# Fitting a nanobody to a Fusobacterium DUF1353 protein

The site on this Fusobacterium DUF1353 domain-containing protein mixes aromatic and aliphatic side chains with charged groups. A binder must therefore bury nonpolar surface without stranding polar atoms away from water or a partner. All structures and outcomes described here were computed, and none was tested experimentally.

Target: MPELDEFNLKYYDGKDFVLEKDYRYMVGEKLIHIPAGFKCDLASVPRVFRNIINTYGDHTKAAVIHDFLYRNGNKIGVTRKEADKVFLAVMKEQGVGFFKRQLMYRAVRTFGMFAYKED

Starting nanobody: QVQLVESGGGSVQAGGSLRLSCAASGNTDIIRKMGWFRQAPGKEREGVAALRTSSGKTYYADSVKGRFTVSLDNAKNTVYLQMNSLKPEDTALYYCAAVRRDSGYGLGGIFRIDYWGQGTQVTVSA

A model of the two together, with the target as the first chain:
């Protein structure tokens, strides 16, 4: 899971994060290219999970990558299951504790079916 | 202002079939996706099947692929779950669920199910 670029995120309006520069990430042989200007909306995330996500640095990268893959991953052949596994892997890489990252992983496995964009 | 009412639950022996129905009423034009979740005793609720209302495209959990079919009758505003080759592991409370067109995809949408039914019990005996 090699990172190819520096991660540059800016916080807006208490609810949105915006990627300031292009960010590339490899999932197996698939290149994930997140363009500058990509917005990640945390406003609808329940407080208990938002508190986990908003811990500075630790979950923000994983959350942004996951959000991108749910909205765009189908176009590049990344399934919902693969996107959820990437979420878990990036959280682990960022040092998120085992129980916290498992809770987040189970949450997206449980509830994510309706939020994954199929086209 | 959308209501979802499930029906068709019951008891069946393993290998049997059931058909669940979820009638939607109210302002159903605002719905972009409908489908089914289930919750077995002692387990977390999980997505089972979903259908995009605009295209009819369907999506399934791995555990039910090939056995369950979700479909939509637009004239009746009713989504169905045809459950074949049922296993004891399919025993659960089954919920109809829907999201509005203004509910986003991605992380912001994962936790936003706009409408839930009250659930219908499915019990599969060995």
């Amino acid at each position: 899971m090699p990172e190819l670029d520096e991660f540059n995120l800016k916080y807006y309006d208490g609810k949105d994060f915006v990627l300031e520069k292009d960010y590339r990430y490899m999932v197996g042989e698939k290149l994930i290219h997140i363009p500058a200007g990509f917005k990640c909306d945390l406003a609808s995330v329940p407080r208990v999970f938002r508190n986990i996500i908003n811990t500075y640095g630790d979950h923000t990268k994983a959350a942004v990558i996951h959000d991108f893959l749910y909205r765009n991953g189908n176009k590049i052949g990344v399934t919902r299951k693969e996107a959820d596994k990437v979420f878990l892997a990036v959280m682990k890489e960022q040092g998120v504790g085992f129980f916290k990252r498992q809770l987040m992983y189970r949450a997206v496995r449980t509830f994510g079916m309706f939020a994954y964009k199929e086209d | 202002q959308v209501q979802l009412v499930e029906s068709g639950g019951g008891s069946v022996q393993a290998g049997g079939s059931l058909r669940l129905s979820c009638a939607a009423s109210g302002n159903t034009d605002i719905i972009r996706k409908m489908g089914w979740f289930r919750q077995a005793p002692g387990k977390e609720r999980e997505g089972v099947a979903a259908l995009r209302t605009s295209s009819g495209k369907t999506y399934y959990a791995d555990s039910v692929k090939g056995r369950f079919t979700v479909s939509l009758d637009n004239a009746k505003n009713t989504v169905y779950l045809q459950m074949n080759s049922l296993k004891p592991e399919d025993t659960a409370l089954y919920y109809c669920a829907a999201v509005r067109r203004d509910s986003g995809y991605g992380l912001g949408g994962i936790f936003r199910i706009d409408y839930w039914g009250q659930g219908t019990q499915v019990t599969v005996s060995a």

Numbering is sequential along each chain and follows no antibody scheme. Each round changed the baseline, the best nanobody so far.

## 1. Position 110

I to L at position 110 altered a CDR3 residue lying against target Y70, V108, F111, G112 and A115. Predicted affinity held steady, and the baseline stayed. Leucine exchanged target F111 and G112 for F49, apparently an even trade.

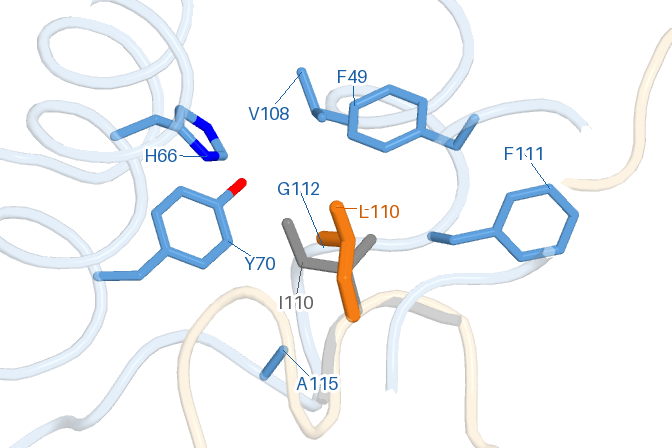
I to L at position 110, with the old side chain gray, the new one orange, and target residues including F49, Y70 and V108 blue. Only one of the repeated predictions is pictured each time, with dashes for its possible hydrogen bonds; only those that persist from model to model count as bonds in the text.

## 2. Position 104

G to P at position 104 replaced a CDR3 glycine with no lasting target contact. Predicted affinity rose, making this the baseline. Proline only grazed target S44, so it may have helped by restricting the loop's flexibility.

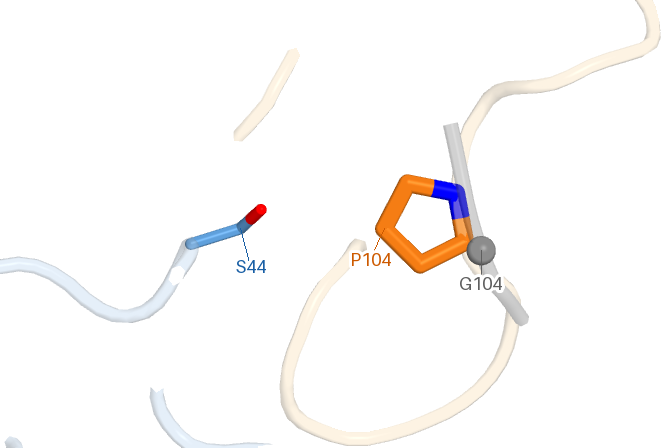
G to P at position 104, beside target S44.

## 3. Positions 34, 105, 106 and 111

This round combined M to Y at position 34 in CDR1 with Y to V at 105, G to Y at 106 and F to I at 111 in CDR3. M34 had brushed target F114, Y105 had covered target A115 through K117, and G106 had shared a backbone hydrogen bond with target A115. Binder F111 had met target P46, F49, A107 and F111.

Predicted affinity fell sharply, and the set was discarded. No reliable binding arrangement emerged, and no single change could be blamed.

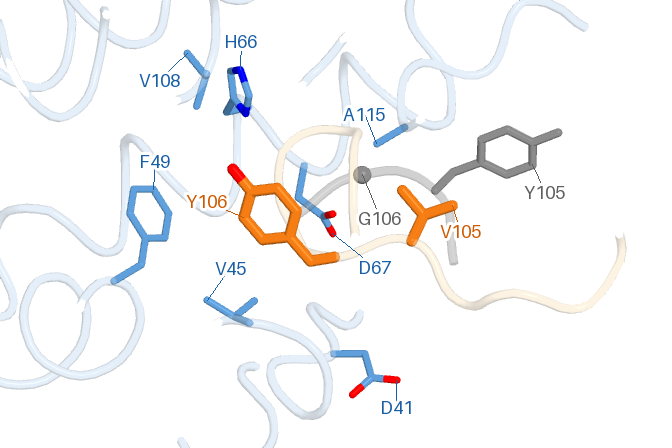
Y to V at position 105 and G to Y at 106, overlaid on the earlier pose near target V45, D67 and A115.

## 4. Position 59

Y to F at position 59 removed the hydroxyl from a CDR2 ring resting on target E118. The change was computed to be neutral and was not kept. Phenylalanine preserved the contact, suggesting that the hydroxyl added little.

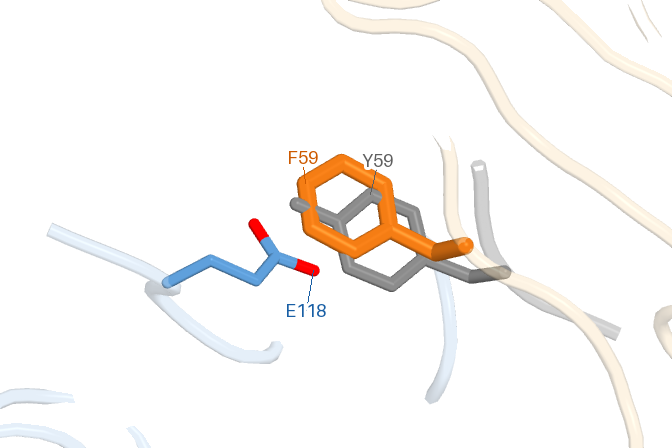
Y to F at position 59, beside target E118.

## 5. Position 59

Y to Q at position 59 replaced that same ring on target E118 with a flexible amide. Predicted affinity was similar, so tyrosine remained. Glutamine touched target M113 and hydrogen-bonded to its backbone, while binder R52 and K57 met target E118, perhaps compensating for the ring.

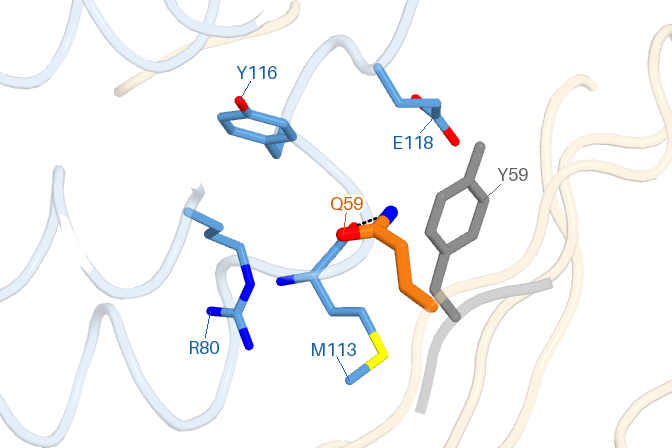
Y to Q at position 59, with target R80, M113, Y116 and E118.

## 6. Position 35

G to L at position 35 enlarged a CDR1 residue that skimmed target F114. This was computed to be strongly unfavorable, and glycine stayed. The variant could not be placed reliably, possibly because leucine crowded the space that target F114 occupied.

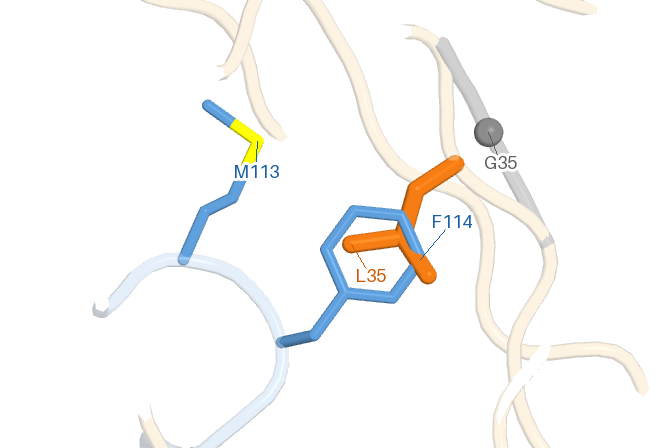
G to L at position 35, overlaid on the earlier pose beside target M113 and F114.

## 7. Position 113

I to F at position 113 altered a CDR3 contact with target F114. With predicted affinity about level, the baseline stood. The ring reached target F111 as well as F114, but binder L107 lost target F49, which may have offset the gain.

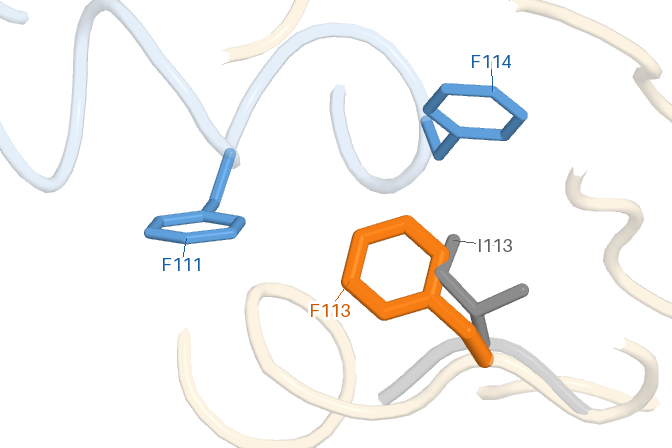
I to F at position 113, with target F111 and F114.

## 8. Position 33

K to V at position 33 replaced a CDR1 lysine that touched target F114, hydrogen-bonded to the M113 backbone and formed a salt bridge with E118. Predicted affinity rose, and valine entered the baseline.

Valine retained only the contact with target F114, while binder K57 took over the salt bridge. A compact nonpolar group probably suited the neighboring ring and avoided the cost of partly burying a charge.

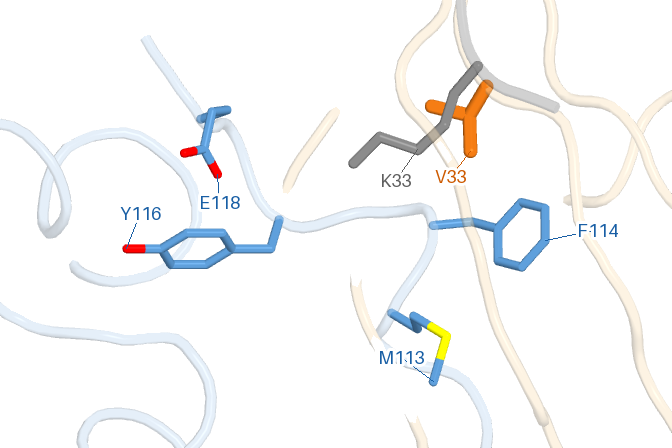
K to V at position 33, with target M113, F114, Y116 and E118.

## 9. Position 107

L to F at position 107 enlarged a CDR3 residue that contacted target V45, A63 and D67, its backbone hydrogen-bonded to D67. Predicted affinity fell, so leucine stayed.

The ring gained target H66 and F87 but lost V45, and binder G108 and I110 lost their backbone hydrogen bonds to target R47. The surrounding loop, as it stood, seemed to accommodate the ring poorly.

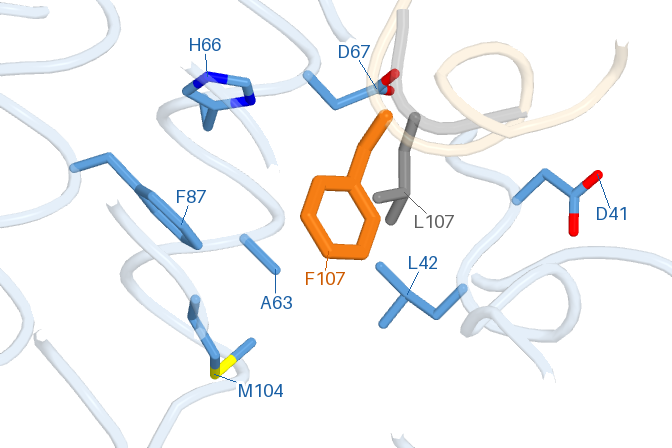
L to F at position 107, with target A63, H66, D67 and F87.

## 10. Position 111

F to G at position 111 removed a CDR3 ring that now lay against target V48 and F111. The change was computed to be highly unfavorable and was dropped.

Glycine only brushed target S44, P46 and A115. The nanobody shifted, losing hydrogen bonds to the target backbone at F114 and A115. The otherwise unchanged loop apparently could not make up for the missing ring.

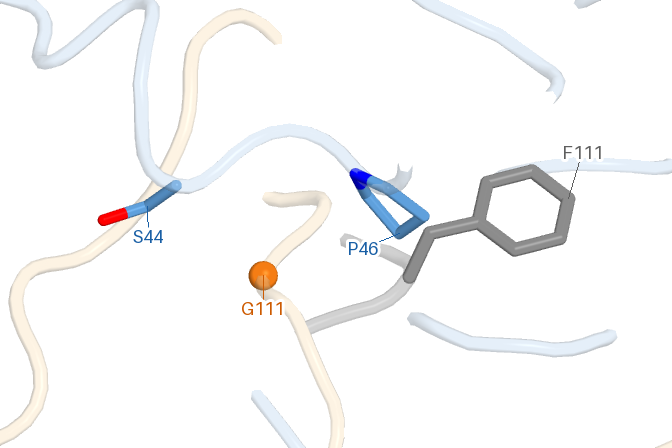
F to G at position 111 near target S44 and P46, with the old binder overlaid on the new pose.

## 11. Positions 107, 108, 110 and 111

CDR3 received L to F at position 107, G to A at 108, I to L at 110 and F to G at 111. L107 had touched target V45, A63 and D67, and the G108 and I110 backbones had bonded to target R47. I110 and binder F111 had both met target V48 and F111, with I110 also reaching Y70, V108 and G112. Predicted affinity rose, and the whole set joined the baseline.

In a shifted pose, F107 sat among target F17, C40, L42, V45, I53, A63, V64 and D67. A108 touched target I53 and A63, its backbone hydrogen-bonding to H66 and D67. L110 met target F49, I53, A107 and V108, while G111 grazed target S44 and P46.

Three of these changes had been computed to be neutral or unfavorable alone, and A108 was never isolated, so the credit belonged to the combination. Removing bulk at 111 may have let the reshaped loop seat F107 in a largely hydrophobic pocket.

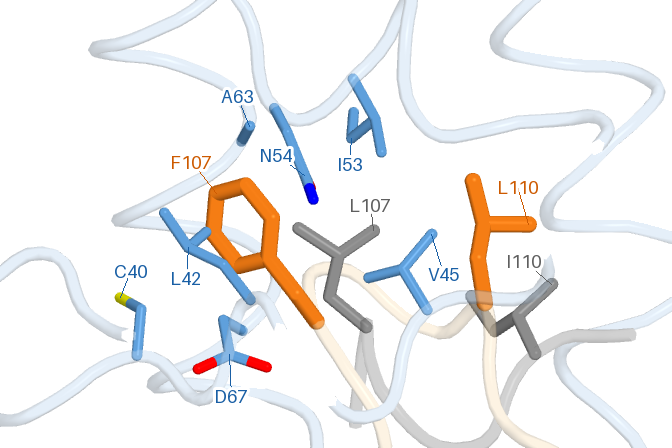
L to F at position 107 and I to L at 110, with target C40, L42, V45, I53 and A63.

## 12. Positions 97, 99, 105 and 109

This round made A to K at position 97, V to F at 99, Y to G at 105 and G to A at 109, all in CDR3. A97 and V99 had touched target F114, Y105 had rested on target K117, and G109 had bonded backbone to backbone with target G112.

Predicted affinity fell steeply, leaving the baseline in place. No dependable pose emerged. Charge and bulk beside target F114 were plausible causes, but the effects could not be separated.

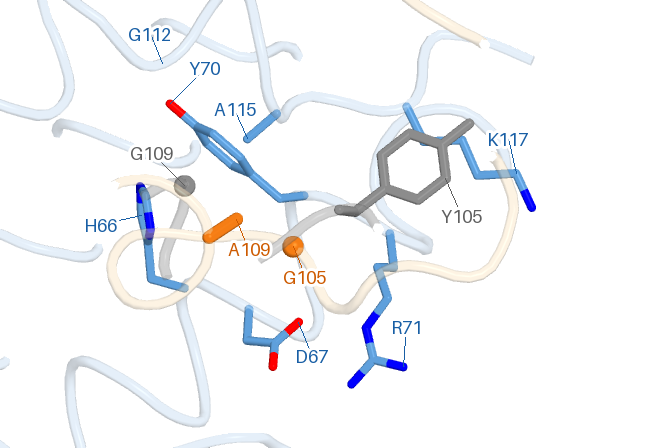
Y to G at position 105 and G to A at 109, with target Y70, G112, A115 and K117.

## 13. Position 109

G to D at position 109 added a carboxylate where the CDR3 backbone bonded to target G112. The change was computed to be very unfavorable and was rejected. Without a trustworthy pose, contacts could not explain this, though a close backbone approach might leave little room for a charged side chain.

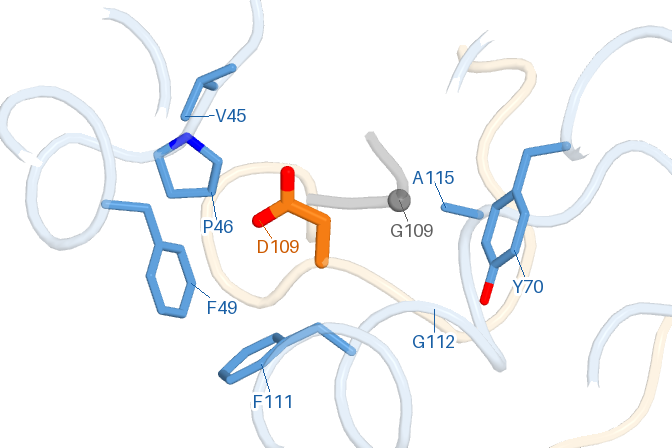
G to D at position 109, overlaid on the earlier pose near target Y70, F111 and G112.

## 14. Position 104

P to G at position 104 reverted the CDR3 proline, which now rested against target S44. Predicted affinity fell, and proline was retained. Glycine made only glancing contact with target D41 and S44, consistent with lost packing and a looser loop.

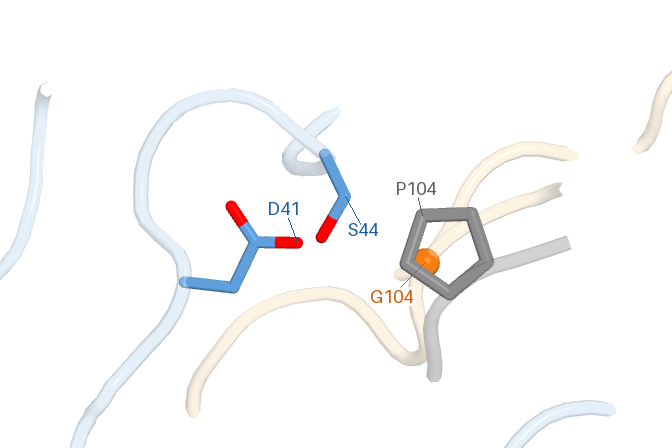
P to G at position 104, with target D41 and S44.

## 15. Position 59

Y to F at position 59 was repeated, with the tyrosine now touching target R80 and M113 and hydrogen-bonding to E118. Predicted affinity hardly moved, and the baseline held. Phenylalanine kept both packing contacts and gained target Y116, perhaps balancing the lost bond.

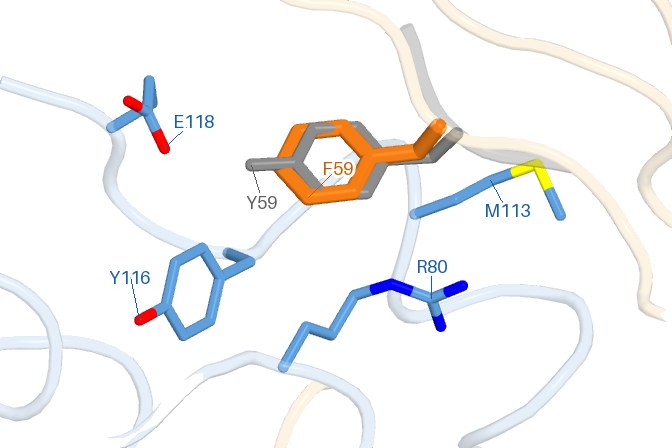
Y to F at position 59, with target R80, M113, Y116 and E118.

## What the predictions favor

The best design came from round 11, and its predicted affinity was far above that of the start. It carried V33, P104, F107, A108, L110 and G111.

Final nanobody: QVQLVESGGGSVQAGGSLRLSCAASGNTDIIRVMGWFRQAPGKEREGVAALRTSSGKTYYADSVKGRFTVSLDNAKNTVYLQMNSLKPEDTALYYCAAVRRDSPYGFAGLGRIDYWGQGTQVTVSA

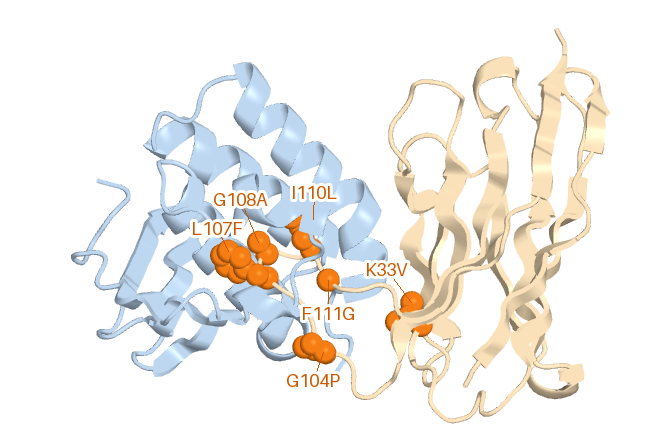
The final complex, with the target pale blue, the binder pale orange, and side chains that differ from the start as orange spheres.

The predictions favor two hydrophobic anchors. In one, binder V33, F37, A50, A97, V99 and I113 surround target F114 with nonpolar side chains. In the other, aromatic F107, small A108 and aliphatic L110 fit around target I53, an arrangement favored as a set with G111. Rigid proline suits position 104, and glycine suits the backbone contact at 109. Position 59 tolerates tyrosine, phenylalanine or glutamine.

The predictions argue against bulk at binder position 35, negative charge at 109, and introducing F107 or G111 without the accompanying loop changes.